# Reshaping a Nanobody Interface, One Swap at a Time

Target, a gliding motility-associated C-terminal domain-containing protein from Flavobacteriaceae (possibly one domain of it): DNDGIPDYLDTDETVTIYNEFTPNGDGDNDTFYIEFIERYPNNNLEIYNRWGNLIYSKKGYDNTFKGVSNGRLNIDENSKLPVGTYFYVLDLGESGKEPLKGWLYINR

Starting nanobody: QVQLQESGGGLVQAGGSLRLSCAVSGIISSILFLYWYRQAPGKQRELVAIIFVDGGTDYADSAKGRFTISRDNTKNTVYLQMDNLKPEDTAVYYCNAKTSSAQYWGQGTQVTVSS

Folding the sequences together gives this model.
């Protein structure tokens, strides 16, 4: 289904995760947008590349990921991530609830 | 701790099909990614296919359209269905599991595709 809303749905949907974005600096869809994430100030977001390496991590994610790695991989610390498929793990910080998980597509 | 055991390799004619299995045991709930890799003699080990814990999949270009990764959670088994096999697909195929902090490898299964 290609209606502009991602097909991914969690079993306990309390945020809306837009799993594709275009961090090209044009002001449109430049960040990984998670609607209602501000309701979960103790959240933790992790993003992995296809090889399973952590390329981004932020406690208290606030819709600021622009496709630039902050992980321990030794690339230039502000290096733009390639176009492709990535994977997220989002813990909303709620006791007893499993983290939200899915894929994330970075396009430019 | 996670243990991985591959099976299903063998000799197959070009154009044929083969299904590899990877039995997964141990602390399975910690696994985020399961992969198939392959390594031909004298070459670097290369990615073939990925399955993420949520069921999402991805493939190396060489595998797209011919290979399918899948998972049966009731059997804790990951499969690689390989169709339209070519002599270039000859390699040892390895199952690999990654958690947030560690990775684990099986011992591999040989696939040989005759012309």
């Amino acid at each position: 289904d290609n209606d502009g809303i991602p097909d991914y749905l969690d079993t306990d949907e309390t945020v809306t995760i837009y799993n594709e974005f275009t961090p090209n600096g044009d002001g449109d869809n430049d960040t990984f947008y998670i609607e209602f994430i501000e309701r979960y100030p103790n959240n933790n977001l992790e993003i992995y590349n296809r090889w399973g390496n952590l390329i981004y991590s932020k406690k208290g994610y606030d819709n600021t990921f622009k496709g630039v790695s902050n992980g321990r991989l030794n690339i230039d610390e502000n290096s733009k991530l390639p176009v492709g498929t990535y994977f997220y793990v989002l813990d909303l910080g709620e006791s007893g609830k499993e983290p939200l998980k899915g894929w994330l597509y970075i396009n430019r | 701790q996670v243990q991985l055991q591959e099976s299903g390799g063998g000799l197959v004619q070009a154009g044929g099909s083969l299904r590899l299995s990877c039995a997964v045991s141990g602390i399975i709930s910690s696994i985020l990614f399961l992969y198939w890799y392959r390594q031909a003699p004298g070459k670097q080990r290369e990615l073939v296919a990925i399955i993420f814990v949520d069921g999402g999949t991805d493939y190396a270009d060489s595998a797209k359209g011919r290979f399918t990764i899948s998972r049966d959670n009731t059997k804790n088994t990951v499969y690689l269905q390989m169709d339209n096999l070519k002599p270039e697909d000859t390699a040892v195929y390895y199952c690999n599991a990654k958690t947030s902090s560690a990775q684990y490898w099986g011992q591999g299964t040989q696939v040989t595709v005759s012309s």

Residues are numbered sequentially along each chain shown. Structures and outcomes alike come from computation; nothing here has been measured in a lab, and whether any of these designs really binds is unknown.

The target patch in question combines strand residues (Glu46, Tyr48, Asn49, Phe87, Val89, Lys101, Gly102 and Trp103) with loop residues (Arg50, Trp51, Gly52, Asn53 and Glu98). It offers exposed aromatic rings, positive charges, and a loop whose backbone can form hydrogen bonds.

The starting nanobody meets it with all three CDRs. In CDR1, Leu32 and Phe33 rest against target Tyr48, and Phe33 also reaches target Gly52 and Phe87. Tyr35 hydrogen-bonds to the target's loop backbone. In CDR2, Ile50 and the framework residue Leu47 contact target Arg50, Phe52 covers target Phe87, Lys101 and Gly102, and Asp58 forms a salt bridge with target Arg50. The backbone of Tyr59 also hydrogen-bonds to that arginine. In CDR3, Lys98 hydrogen-bonds to the backbone of target Trp51.

Each variant below changes the working design, meaning the best one so far. Before reading each outcome, try to guess it.

## 1. Y35F

The swap is in CDR1. Binder Tyr35 hydrogen-bonds through its side chain to the backbone of target Arg50, Trp51 and Gly52, and its ring lies against Arg50 and Trp51. Phenylalanine keeps the ring but drops the hydroxyl.

The variant scores below the working design, which stays as it is. The model gives no reliable placement for Phe35. A likely reason is that phenylalanine's side chain cannot make the hydrogen bonds that tyrosine makes to this loop.

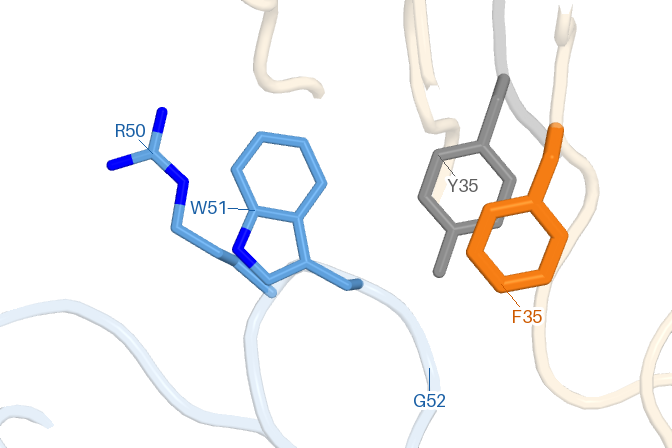
Close-up of Y35F with target residues Arg50, Trp51 and Gly52; the old side chain is gray, the new one orange and the target's residues blue. Throughout, dashed lines are the polar contacts of just the one model drawn; some don't hold up in repeat predictions, and the text doesn't count them.

## 2. F52Y

Binder Phe52, in CDR2, covers target Phe87, Lys101 and Gly102. Tyrosine keeps the aromatic ring and adds a hydroxyl.

The predicted effect is close to nil, so the working design keeps Phe52. The binder's pose shifts: Tyr52 hydrogen-bonds to the backbone of target Arg50 and sits against Arg50 and Trp103. Leu32 gains target Val89, Ile50 trades Arg50 for Trp51, and Asp54 gains Trp103, while Tyr35 loses its hydrogen bonds to the backbone of Arg50 and Gly52. These gains and losses may roughly cancel.

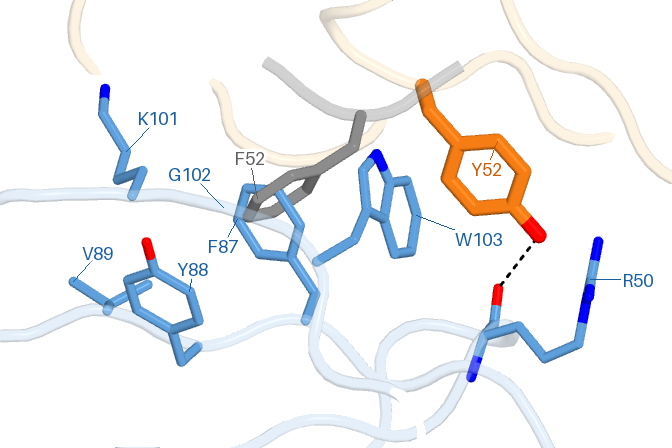
Close-up of F52Y with target residues Arg50, Phe87, Tyr88, Val89, Lys101, Gly102 and Trp103.

## 3. L32R and D58E

Two swaps arrive together. In CDR1, Leu32, which rests on target Tyr48, becomes arginine. In CDR2, Asp58, which forms a salt bridge with target Arg50, becomes glutamate, with the same charge on a longer side chain.

Together they are predicted to destabilize the complex, and the working design is unchanged. Neither new side chain is placed with confidence. Arginine puts a charge where a nonpolar residue sat, which may be costly, but the pair cannot show how much each swap contributes.

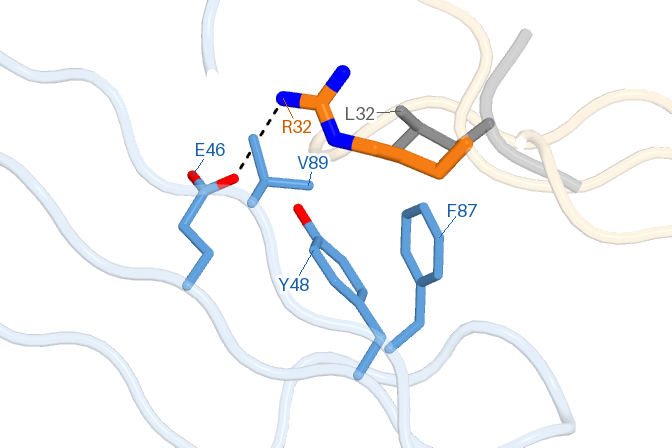
Close-up of L32R with target residues Glu46, Tyr48, Phe87 and Val89.

## 4. Y35P

The swap returns to Tyr35, with its hydrogen bonds to the target's loop backbone and its contacts with Arg50 and Trp51. Proline is small, rigid and not aromatic.

The variant is expected to reduce affinity, so Tyr35 stays. The new residue has no dependable position in the model. Proline has neither the ring nor the hydroxyl, so it probably cannot replace either kind of contact.

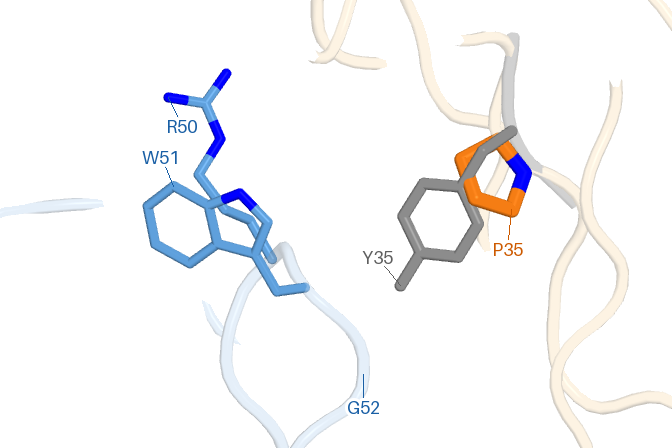
Close-up of Y35P, with the variant laid onto the earlier design's pose, and target residues Arg50, Trp51 and Gly52.

## 5. K98V

Binder Lys98, in CDR3, hydrogen-bonds to the backbone of target Trp51 and lies against Gly52. Valine is shorter, uncharged and nonpolar.

The predicted effect is negative, and the working design keeps its lysine. Val98 cannot be placed confidently. The plainest inference is that valine's side chain has no means of making the lost hydrogen bond.

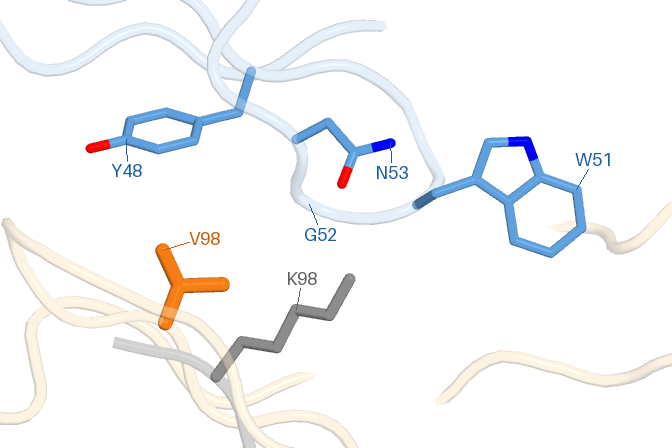
Close-up of K98V with target residues Tyr48, Trp51, Gly52 and Asn53.

## 6. Y35F and D54N

Here Y35F is paired with a CDR2 swap. Tyr35 still holds the target's loop backbone; Asp54 sits against target Gly102, and asparagine would remove its charge while keeping a similar size.

The pair scores below the working design, which does not change. Neither replacement has a trustworthy pose. Y35F already falls short alone, so the loss of the hydroxyl may be enough to account for this result; what D54N adds or subtracts remains unknown.

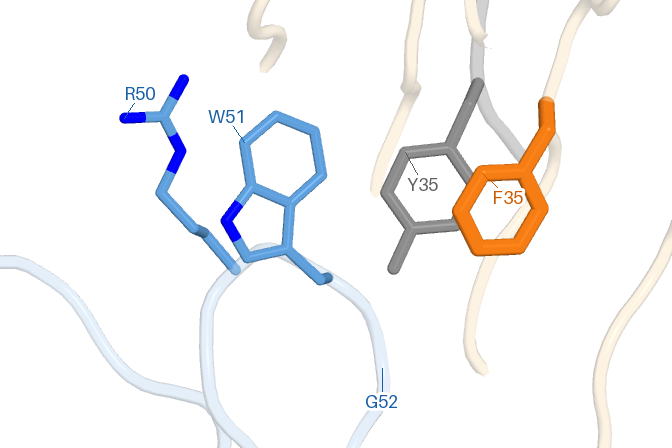
Close-up of Y35F, from the variant that also carries D54N, with target residues Arg50, Trp51 and Gly52.

## 7. D54L

Now position 54 changes alone. Asp54 touches only Gly102 on the target, and leucine replaces its charge with a nonpolar, branched side chain.

This variant is predicted to stabilize the complex, and it becomes the working design. Leu54 covers target Phe87, Lys101 and Gly102. The pose shifts too: Leu32 gains Val89, and both Ile50 and Asp58 gain Trp51. In exchange, Tyr35 gives up its hydrogen bonds to the backbone of Arg50 and Gly52 and its packing against Trp51. Leucine probably suits the nonpolar face of Phe87 better than a charged side chain does.

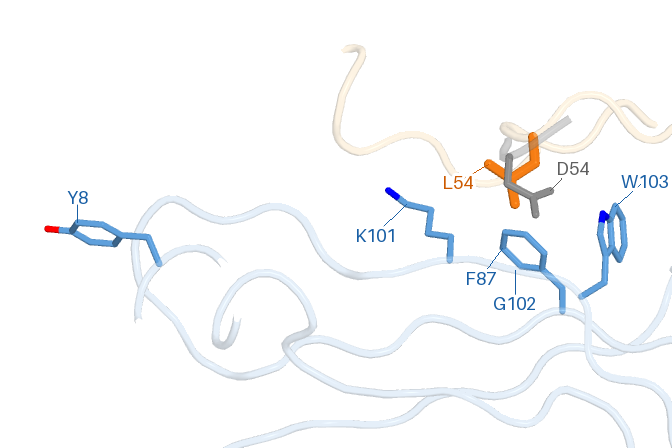
Close-up of D54L with target residues Tyr8, Phe87, Lys101, Gly102 and Trp103.

## 8. F33V

Binder Phe33, in CDR1, fits against target Tyr48, Gly52 and Phe87. Valine is also nonpolar, but much smaller and without a ring.

The variant scores far below the working design, which keeps Phe33. The model offers no firm pose for Val33. Valine likely leaves much of the space between the target's two aromatic residues unfilled.

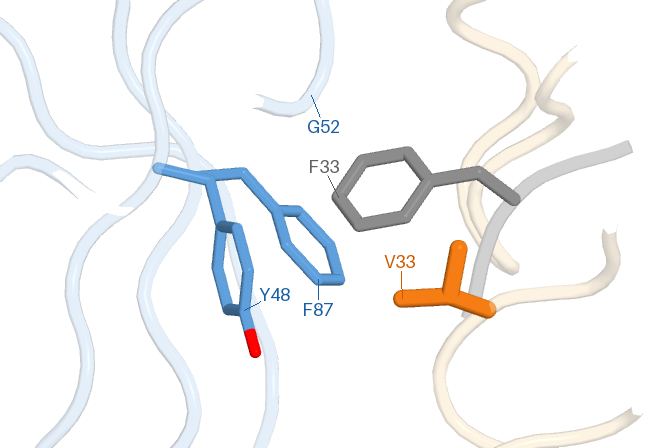
Close-up of F33V with target residues Tyr48, Gly52 and Phe87.

## 9. L54Y

Leu54 in the working design covers target Phe87, Lys101 and Gly102. Tyrosine would bring an aromatic ring and a hydroxyl to the same place.

The swap is predicted to destabilize the complex severely, so leucine remains. Where Tyr54 would sit is unclear. The bulkier, flat ring may not fit the space that leucine fills.

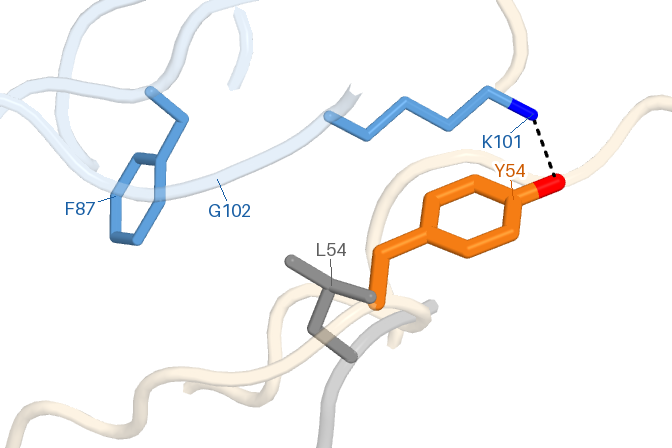
Close-up of L54Y with target residues Phe87, Lys101 and Gly102.

## 10. L32M

Leu32 now lies against target Tyr48, Val89 and Lys101. Methionine is similarly nonpolar, but unbranched and more flexible.

Despite the resemblance, the variant is expected to reduce affinity strongly, and it is set aside. Met32 has no well-defined placement. Since both residues are nonpolar, side-chain shape may matter here, though the contacts do not prove it.

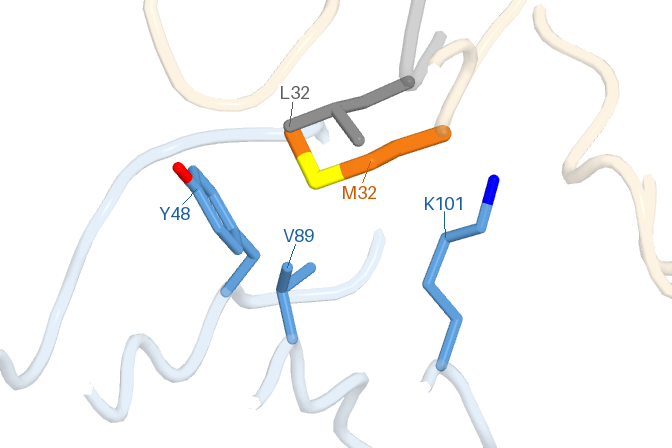
Close-up of L32M with target residues Tyr48, Val89 and Lys101.

## 11. I28T and V53I

Two mild swaps come together. Ile28, in CDR1, has no steady contact with the target, and threonine makes it more polar. Val53, in CDR2, only grazes target Phe87 and Lys101, and isoleucine is slightly larger.

The predicted effect is positive, and both swaps join the working design. The contacts hardly explain it: Thr28 still has no steady target contact, and Ile53 makes the same light touches as valine did. Credit cannot be divided between the two.

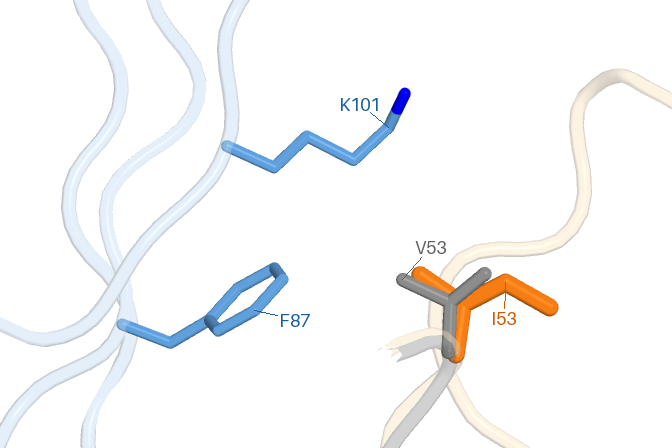
Close-up of V53I with target residues Phe87 and Lys101.

## 12. L54Y

The leucine-to-tyrosine swap at position 54 is tried again, now beside Thr28 and Ile53. Leu54 here contacts target Phe87 and Lys101.

The variant again scores far below the working design, and leucine stays. Tyr54 is once more without a confident pose. Changing its neighbors has not made the larger, more polar ring acceptable, which fits the idea of a poor match in size or shape.

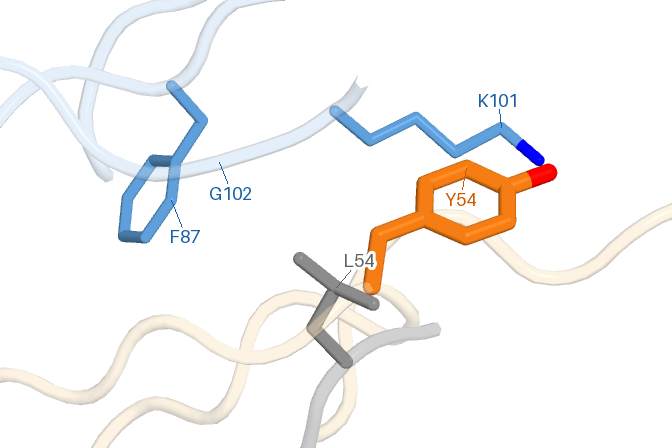
Close-up of L54Y in the updated working design with target residues Phe87, Lys101 and Gly102.

## 13. I50Y and D58Y

Two CDR2 residues become tyrosine. Ile50 lies against target Trp51, while Asp58 forms a salt bridge with target Arg50 and also touches Trp51.

The pair is predicted to destabilize the complex by a wide margin, and the working design stands. Neither tyrosine is confidently positioned. Two bulky rings may crowd this spot, and the salt bridge partner is gone, but the contributions cannot be separated.

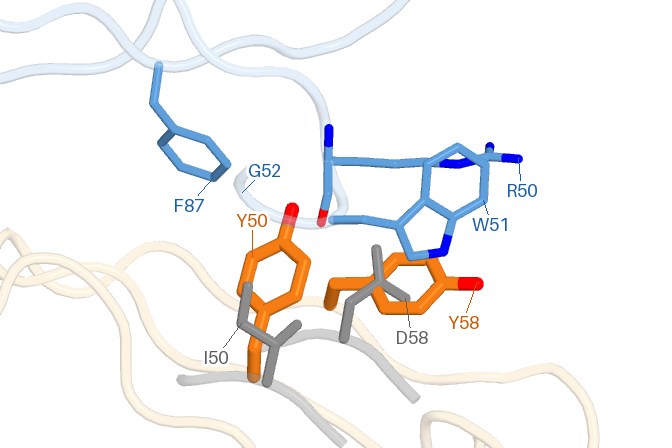
Close-up of I50Y and D58Y with target residues Arg50, Trp51, Gly52 and Phe87.

## 14. L32K

Leu32 again comes into play, with its contacts to target Tyr48, Val89 and Lys101. Lysine is long and positively charged.

The predicted effect is strongly negative, so Leu32 is kept. The model does not settle on a position for Lys32. A positive charge near the target's own Lys101 is likely unfavorable, and the nonpolar contact with Val89 would suffer as well.

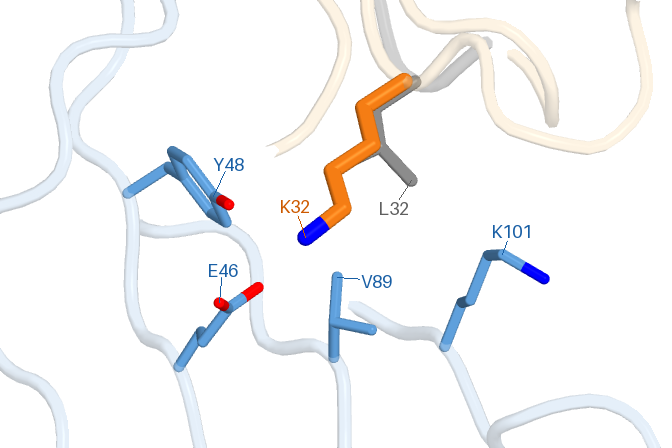
Close-up of L32K, with the variant laid onto the earlier design's pose, and target residues Glu46, Tyr48, Val89 and Lys101.

## 15. D58N

Asp58 changes alone this time. It holds target Arg50 through a salt bridge and touches Trp51; asparagine is about the same size but uncharged.

The variant scores above the working design and replaces it. Asn58 hydrogen-bonds to both the backbone and the side chain of target Arg50, and packs against Arg50 and Trp51. Elsewhere, Leu54 gains Gly102 and Trp103, and Ser100 in CDR3 hydrogen-bonds to target Glu46. An uncharged polar group of this size seems able to replace the salt bridge with hydrogen bonds.

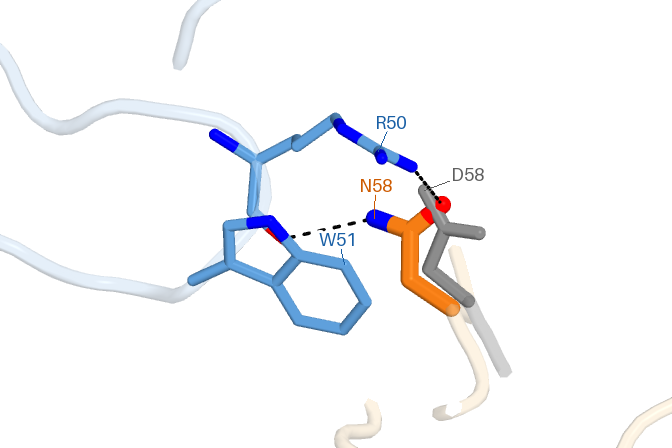
Close-up of D58N with target residues Arg50 and Trp51.

## 16. F52G

Phe52 now sits against target Arg50, Phe87 and Trp103. Glycine removes the side chain altogether.

The variant is expected to reduce affinity greatly, and Phe52 remains. Gly52 has no steady contact with the target. Ser30 picks up a hydrogen bond and packing with target Lys101, and Leu32 reaches Phe87, but Tyr35 loses its hydrogen bond to the backbone of Trp51 and Leu54 loses Lys101. The small gains probably cannot make up for a missing aromatic ring.

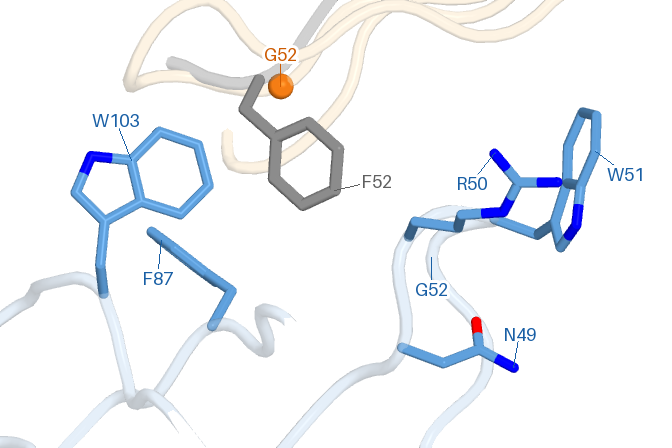
Close-up of F52G with target residues Asn49, Arg50, Trp51, Gly52, Phe87 and Trp103.

## 17. K98L

Lys98 now hydrogen-bonds to the backbone of target Gly52. Leucine is nonpolar and larger than the valine tried earlier.

The variant falls far below the working design, which keeps lysine. Leu98 lacks a reliable pose. As with valine, a side chain unable to hydrogen-bond is the likeliest problem.

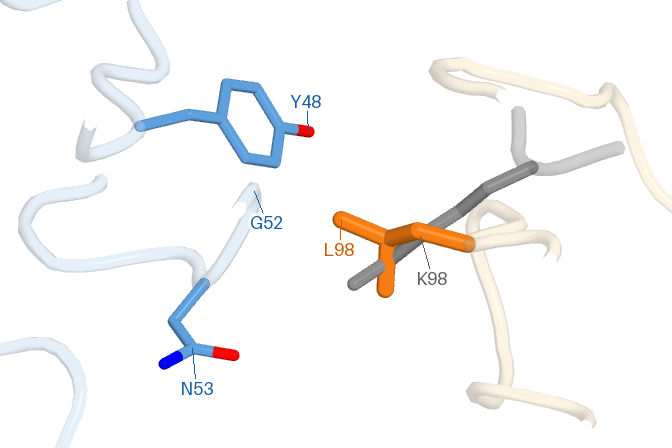
Close-up of K98L with target residues Tyr48, Gly52 and Asn53.

## 18. I50N and G56K

The last pair is in CDR2. Ile50, which packs against target Trp51, becomes asparagine; Gly56, which only brushes target Trp103, becomes lysine.

Together they are predicted to destabilize the complex badly, and neither is kept. Yet contacts do form: Asn50 hydrogen-bonds to the backbone of target Arg50, Lys56 lies against Phe87 and Trp103, and Ile53 gains Lys101. Against that, Phe52 loses Arg50, Leu54 loses Phe87, and Ser100 loses its hydrogen bond to Glu46. Lost nonpolar packing may outweigh the gains, though the swaps cannot be judged separately.

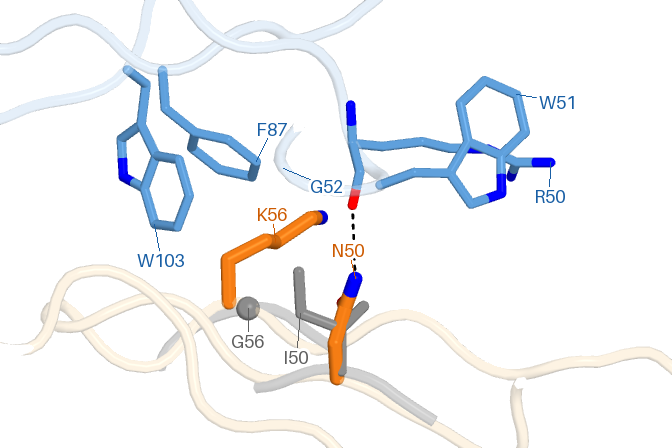
Close-up of I50N and G56K with target residues Arg50, Trp51, Gly52, Phe87 and Trp103.

## The best design

The best design is the one reached with D58N. It carries I28T, V53I, D54L and D58N, and it scores far above the starting nanobody. Its modelled interface is only moderately confident.

Final nanobody: QVQLQESGGGLVQAGGSLRLSCAVSGITSSILFLYWYRQAPGKQRELVAIIFILGGTNYADSAKGRFTISRDNTKNTVYLQMDNLKPEDTAVYYCNAKTSSAQYWGQGTQVTVSS

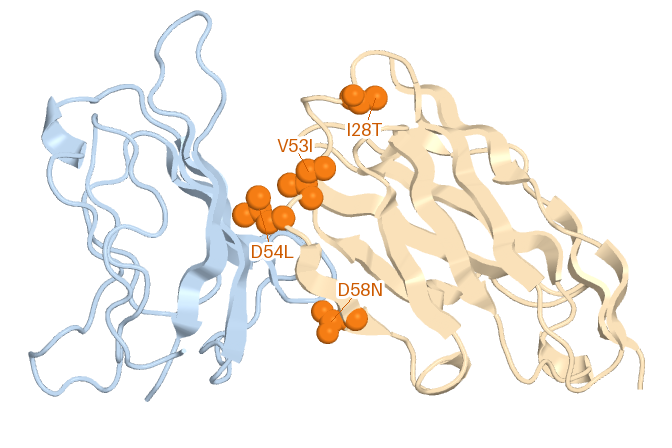
The whole final complex, with the target pale blue, the binder pale orange, and the side chains that differ from the start shown as orange spheres.

## What this target wants from a binder

The predictions favor a nonpolar and aromatic core over target Tyr48, Phe87, Val89 and Trp103, edged by hydrogen bonds to the Arg50–Gly52 loop.

In CDR1, position 32 favors leucine: methionine and lysine both fare far worse, and arginine loses in a pair. Position 33 wants a large aromatic side chain, since valine is not enough. Position 35 favors tyrosine, whose ring and hydroxyl both appear useful; phenylalanine and proline each fall short.

In CDR2, position 52 needs an aromatic ring. Phenylalanine and tyrosine are about equal, while glycine fails badly. Position 54 favors leucine over both aspartate and tyrosine, so being nonpolar and being the right size both seem to count. Position 58 favors asparagine, which suggests that hydrogen bonding to Arg50 matters more than carrying a negative charge. Isoleucine at position 50 looks worth keeping, but its replacements were tried only alongside other swaps. The benefit of Thr28 and Ile53 is likewise shared and unexplained.

In CDR3, position 98 favors lysine, which can hydrogen-bond to the loop backbone; valine and leucine cannot.

The predictions advise against placing positive charge at position 32, trimming the aromatic residues at 33 and 52, or giving up side-chain hydrogen bonds at 35 and 98. They also warn that a new contact is not necessarily an improvement: what the rest of the interface loses counts too.